Side-chain edits in a minibinder for IscX

Target, the Fe-S assembly protein IscX from Telmatospirillum: MNWDDYEGLGRALHEANPDVNHLTVADADLVRLVSALPGFADARIRPDATSLTAVRFAWVAAAEGDDDGSPYDGSA

Starting minibinder: SRELRQAFEELREYADDRFVQLAEKYYRRLMEKIRREAGKAGESEEALRRALNQATDDFIEELLRVIEEEIRKLQ

Folding the sequences together gives this model.
């Protein structure tokens, strides 16, 4: 994963940090958390603003309800 | 808010549709989460409104930074 895969990064952030209050995550903390993800590899030291913002949006979407309409909710 | 509507109109001009879709989903979820957390904490209506307004202002600033960057890329 790199900074261009913002949807993948958003899901990975949610899975790795389920208890983090993403409403209060500062830009520096967001960069730190992404850089610590076990699938992350990018030669860029800092993302551009669009990439960082896309990751923030995708993380909240994953955490808050990107699973609406899931066909596998345990129904038999 | 008219400022939020204007930010989204400008965003649609400069960012791709997928980014705009994510921004809309993010804002909706953000507002829902703030309301849920305020309810759990027993916060007053005034405290909730301040939190919603602050989050909306922060979101608009984020969108404006993206818009500004995308405009720079066109130069």

The site centred on a target helix bearing Thr50, Thr53, Arg56, Phe57 and Val60, flanked by target Tyr6, Glu7, Leu23, Asp48 and Glu64. The binder met it with its second helix (contacts from Arg18 to Arg36) and its third (Phe59 to Lys73). All structures and outcomes here were computed, not measured. Each step edited the best design so far, called the reference.

Step 1 changed binder arginine 18 to tyrosine and leucine 22 to methionine, and modeling suggested a large loss of affinity. Arg18 had formed a salt bridge with target Glu7, and Leu22 had rested against target Tyr6. The variant could not be placed reliably, and neither edit could be blamed individually.

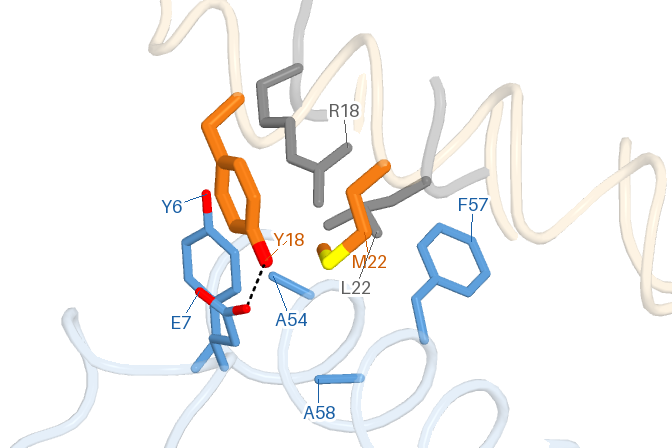
Arginine 18 to tyrosine and leucine 22 to methionine, with old side chains gray, new ones orange, and target residues including Tyr6 and Glu7 blue. Here and below, any dashes link polar atoms that lie close in one sampled model; only those that persist from model to model count as bonds in the text.

In step 2, upon changing binder lysine 33 to tyrosine, the complex was predicted to form far less readily. Lys33 had lain against target Leu23 and Glu64. No dependable arrangement emerged to show what the tyrosine did.

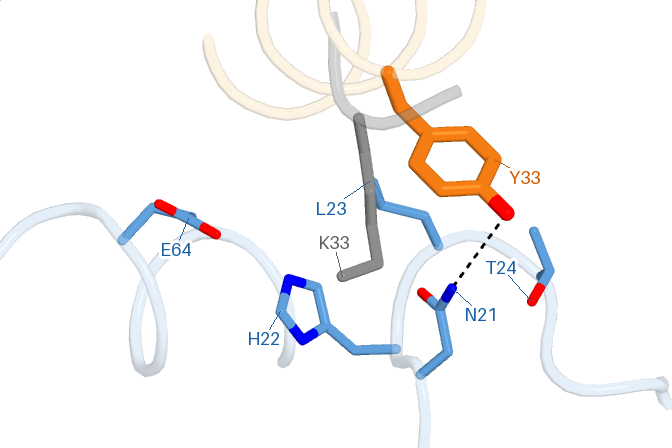
Lysine 33 to tyrosine, with target Asn21, Leu23 and Glu64.

Step 3 changed binder lysine 25 to phenylalanine, giving a variant expected to bind far more weakly than the reference. Lys25 had no consistent target contact and the variant's placement was uncertain, so contacts did not explain the loss.

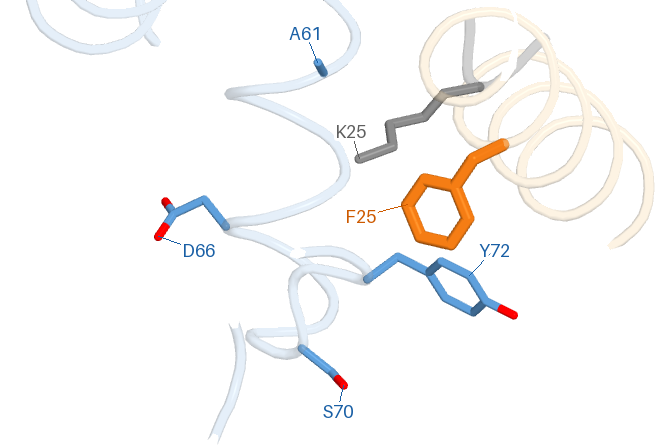
Lysine 25 to phenylalanine, with target Ala61, Asp66 and Tyr72.

In step 4, the variant changing binder tyrosine 26 to methionine was predicted to bind far worse than the reference. The ring had packed against target Phe57 and Val60. No trustworthy complex resulted, but a flexible chain plausibly made a poor substitute for that flat surface.

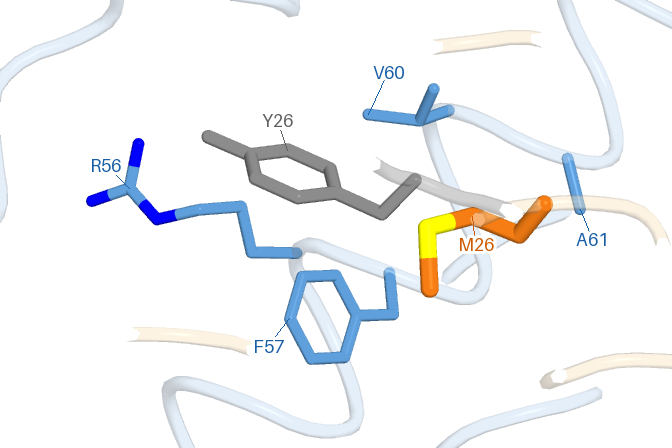
Tyrosine 26 to methionine, with target Phe57 and Val60.

Step 5 examined binder valine 66 to histidine, and the result was a large loss in predicted binding. Valine had sat against target Thr50 and Thr53. The larger, more polar ring may not have fitted, though the variant's position was too uncertain to tell.

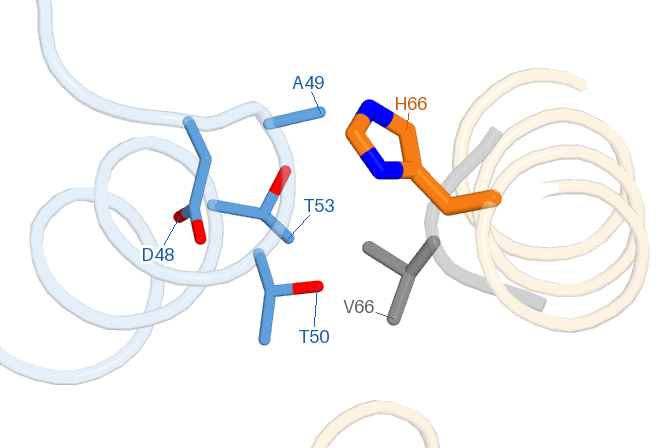
Valine 66 to histidine, laid onto the earlier design's pose, with target Thr50 and Thr53.

For step 6, binder glutamate 62 to methionine, the computed verdict was an improved binder. Glu62 had touched and hydrogen-bonded to target Thr53 and formed a salt bridge with target Arg56, but lay near the target's like-charged Asp27. Met62 packed against target Thr53, Arg56 and Phe57. Relief of repulsion and added nonpolar contact probably outweighed the lost polar bonds. This variant became the reference.

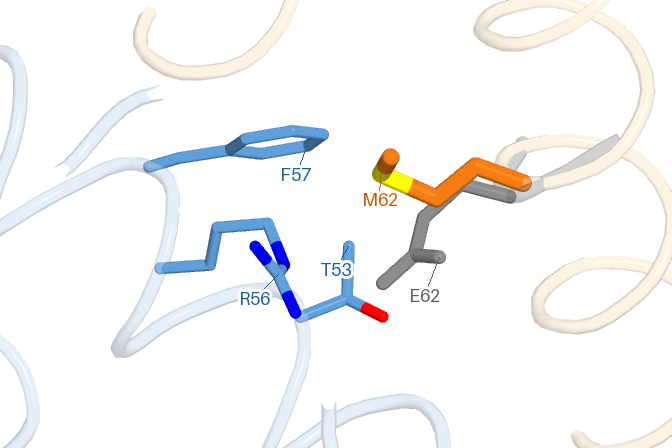
Glutamate 62 to methionine, with target Thr53, Arg56 and Phe57.

Step 7 changed binder tyrosine 26 to serine, and modeling suggested a loss of affinity. In the reference, Tyr26 reached target Leu23, Arg56, Phe57 and Val60. Serine kept the latter two and hydrogen-bonded to the Phe57 backbone, while binder Lys33 lost target Leu23 and binder Met62 lost target Arg56. Gains elsewhere, including a salt bridge from binder Arg29 to target Asp67, apparently did not compensate.

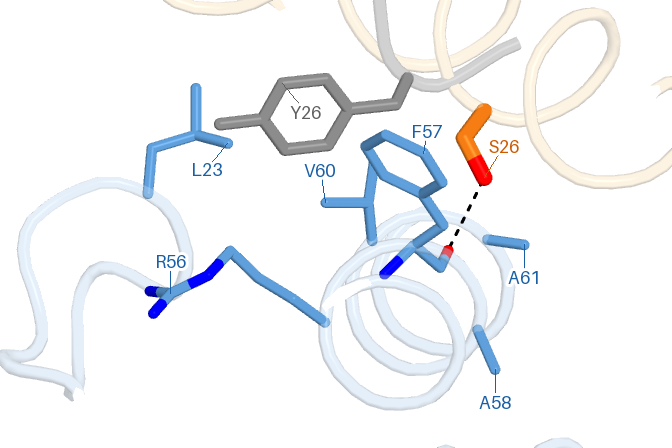
Tyrosine 26 to serine, with target Leu23, Arg56, Phe57 and Val60.

In step 8, upon changing binder alanine 23 to isoleucine, the complex was predicted to form much less readily. Alanine's methyl group had touched target Phe57. A branched side chain may have crowded that ring, although no reliable structure confirmed it.

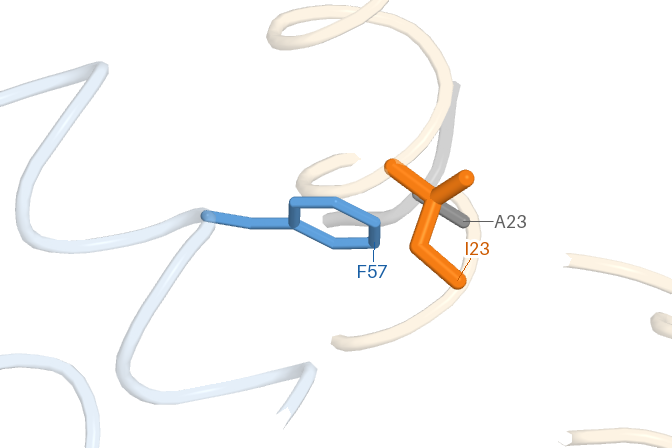
Alanine 23 to isoleucine, with target Phe57.

Step 9 changed binder phenylalanine 19 to threonine and lysine 40 to valine, and the variant was expected to bind more weakly. Phe19 had covered target Thr50, Thr53, Ala54 and Phe57, whereas threonine only grazed target Tyr6, Ala54 and Phe57. Position 40 had no lasting contact either way, making the missing ring the likelier, but unproven, cause.

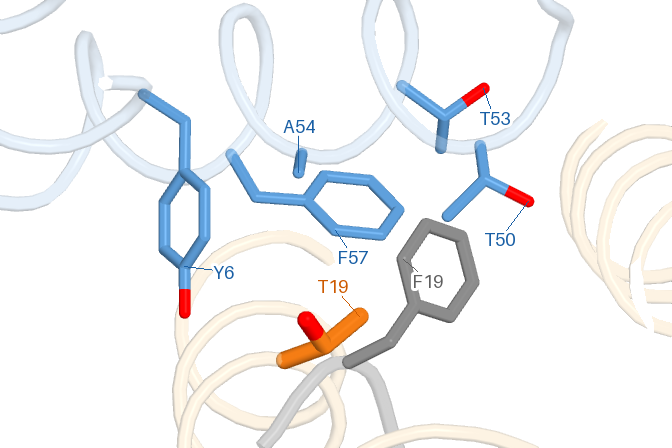
Phenylalanine 19 to threonine, with target Thr50, Thr53, Ala54 and Phe57.

In step 10, the variant changing binder arginine 29 to tyrosine and lysine 73 to threonine was predicted to bind about as well as the reference. Tyr29 kept arginine's packing against target Val60 and Glu64 and added a hydrogen bond to the target's Gly65 backbone. Thr73 gave up the salt bridge to target Asp48, while binder Glu69 gained a hydrogen bond to target Thr50. Gains and losses may have cancelled, and neither edit was kept.

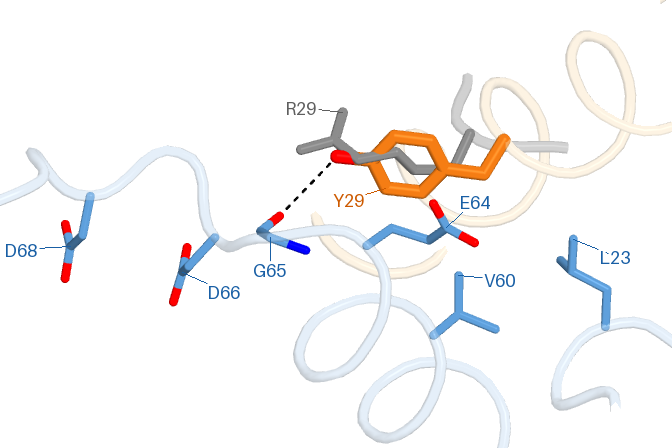
Arginine 29 to tyrosine, with target Val60, Glu64 and Gly65.

Step 11 examined binder phenylalanine 59 to tryptophan, and the result was a loss in predicted binding. Both rings touched target Phe57, so the contacts offered no clear explanation.

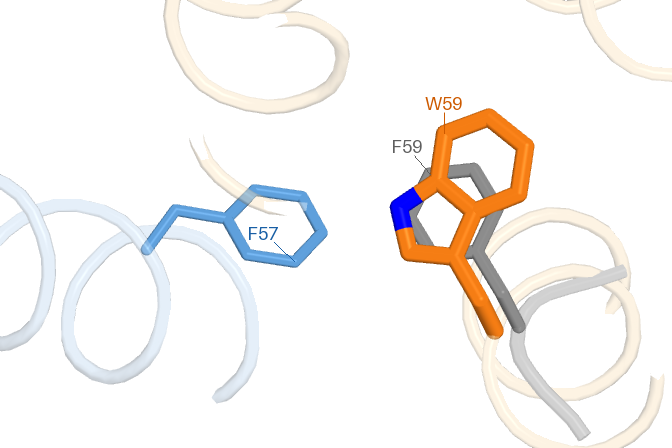
Phenylalanine 59 to tryptophan, with target Phe57.

For step 12, binder tyrosine 26 to leucine, the computed verdict was a greatly impaired binder. Leucine retained target Phe57 and Val60 but missed Leu23 and Arg56, which also lost their respective contacts with binder Lys33 and Met62. Binder Arg36 gained a salt bridge to target Asp68. Hydrophobicity alone seemed insufficient at position 26.

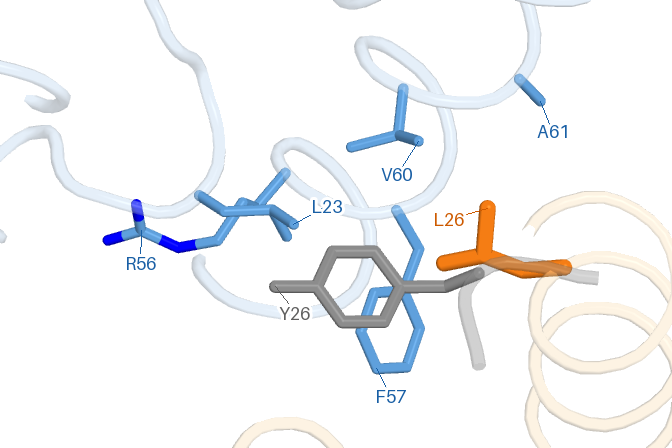
Tyrosine 26 to leucine, with target Leu23, Arg56, Phe57 and Val60.

Step 13 changed binder tyrosine 26 to methionine, now alongside Met62, and modeling suggested a large loss of affinity. Methionine likewise reached only target Phe57 and Val60. Binder Leu22 gained target Ala54, but binder Met62 and Leu63 lost target Arg56 and Phe57, respectively. Every replacement tried thus pointed to the value of tyrosine's broad reach.

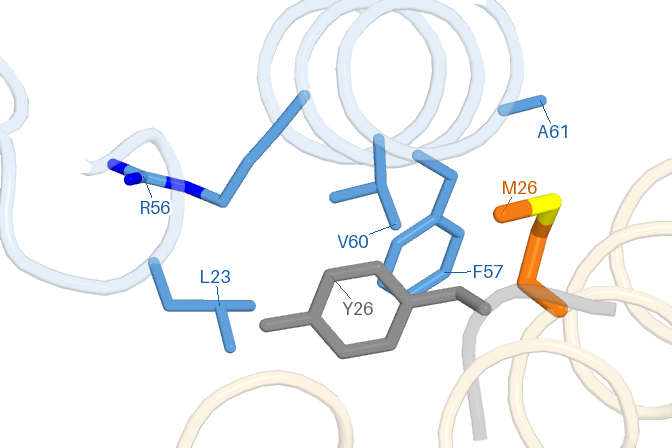
Tyrosine 26 to methionine, with target Leu23, Arg56, Phe57 and Val60.

In step 14, upon changing binder alanine 23 to glutamate and glutamate 69 to leucine, the complex was predicted to form far less readily. Ala23 had touched target Phe57, and Glu69 had lain against target Ala49 and the like-charged Asp48. The variant found no convincing placement. Extra bulk at position 23 would fit step 8, but either edit could have contributed.

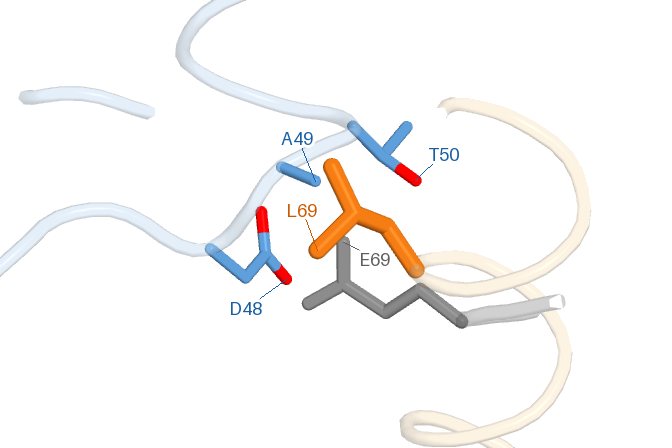
Glutamate 69 to leucine, laid onto the earlier design's pose, with target Asp48, Ala49 and Thr50.

Step 15 changed binder arginine 18 to glutamate and leucine 22 to histidine, and the variant was expected to bind much more weakly. The salt bridge to target Glu7 gave way to a glancing contact between like charges. His22 kept target Phe57 but exchanged target Tyr6 for Ala61. As in step 1, disturbing the contacts with Tyr6 and Glu7 was a plausible cause, with the two edits' shares unresolved.

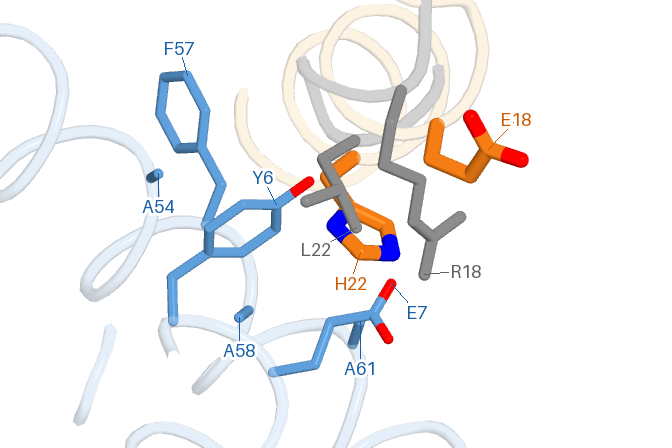
Arginine 18 to glutamate and leucine 22 to histidine, with target Tyr6, Glu7, Phe57 and Ala61.

In step 16, the variant changing binder lysine 33 to tyrosine and leucine 63 to alanine was predicted to bind far better than the reference. Tyr33 kept the contact with target Leu23 and added a hydrogen bond to target Asn21, while Ala63 gave up leucine's contact with target Phe57. Binder Arg29 gained a salt bridge to target Glu64, and binder Glu69 a hydrogen bond to target Thr50. The same tyrosine had fared badly in step 2, so its effect apparently depended on Met62, Ala63 or both. Perhaps the smaller alanine let the helices settle differently, but neither edit could take sole credit. Both entered the reference.

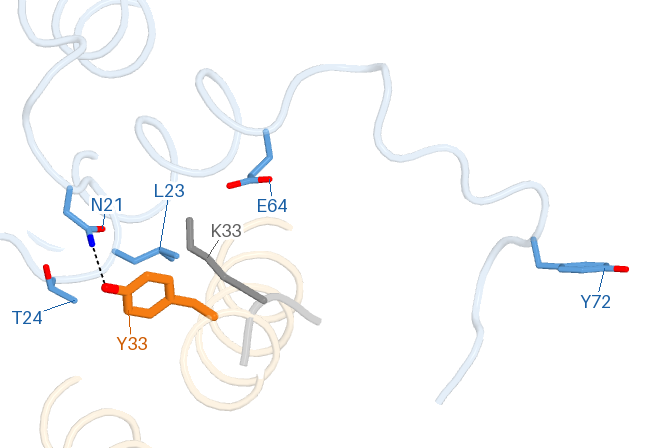
Lysine 33 to tyrosine, with target Asn21, Leu23 and Glu64.

Step 17 examined binder lysine 25 to phenylalanine on this reference, and the result was a gain in predicted binding. Lys25 now touched target Ala61 and hydrogen-bonded to the target's Gly65 backbone. Phenylalanine traded that bond for packing across target Val60, Ala61 and Glu64. The contrast with step 3 suggested that the intervening edits had brought this position against a surface a ring could cover. The edit was kept.

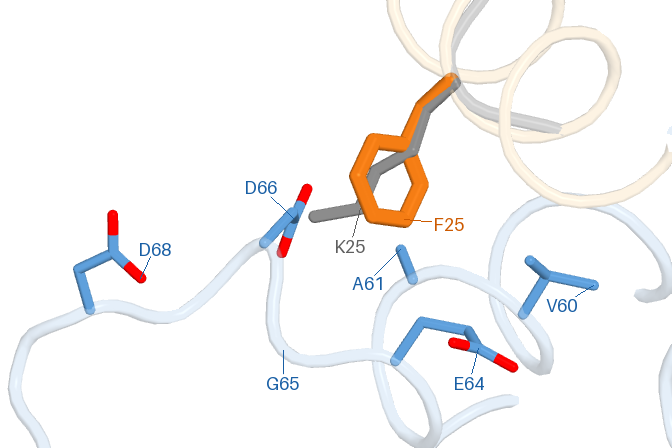
Lysine 25 to phenylalanine, with target Val60, Ala61 and Glu64.

The best design carried Phe25, Tyr33, Met62 and Ala63, had a confidently modeled interface, and was predicted to bind far better than the start: SRELRQAFEELREYADDRFVQLAEFYYRRLMEYIRREAGKAGESEEALRRALNQATDDFIEMALRVIEEEIRKLQ

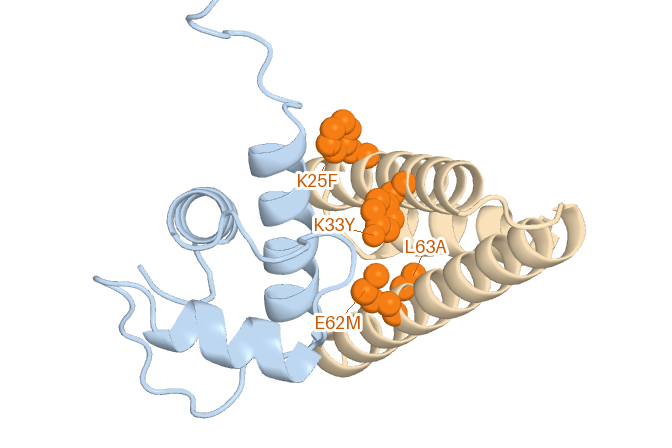
The whole final complex, with the target pale blue, the binder pale orange, and side chains that differ from the start as orange spheres.

Overall, the predictions favored a close nonpolar fit around target Phe57: aromatic rings at binder positions 19, 26 and 59, leucine at 22, a small alanine at 23, and methionine rather than glutamate at 62. At the edges, they favored keeping binder Arg18 opposite target Glu7 and the compact binder Val66 against target Thr50 and Thr53. Binder Tyr33, facing target Asn21 and Leu23, was favored in company with Met62 and Ala63, and binder Phe25 once all three were present, whereas each ring alone had harmed the start. Binder positions 29 and 73 tolerated a joint change. The predictions argued against adding bulk at binder positions 23, 59 or 66, removing the ring at 26 and probably at 19, and disturbing 18 and 22 together.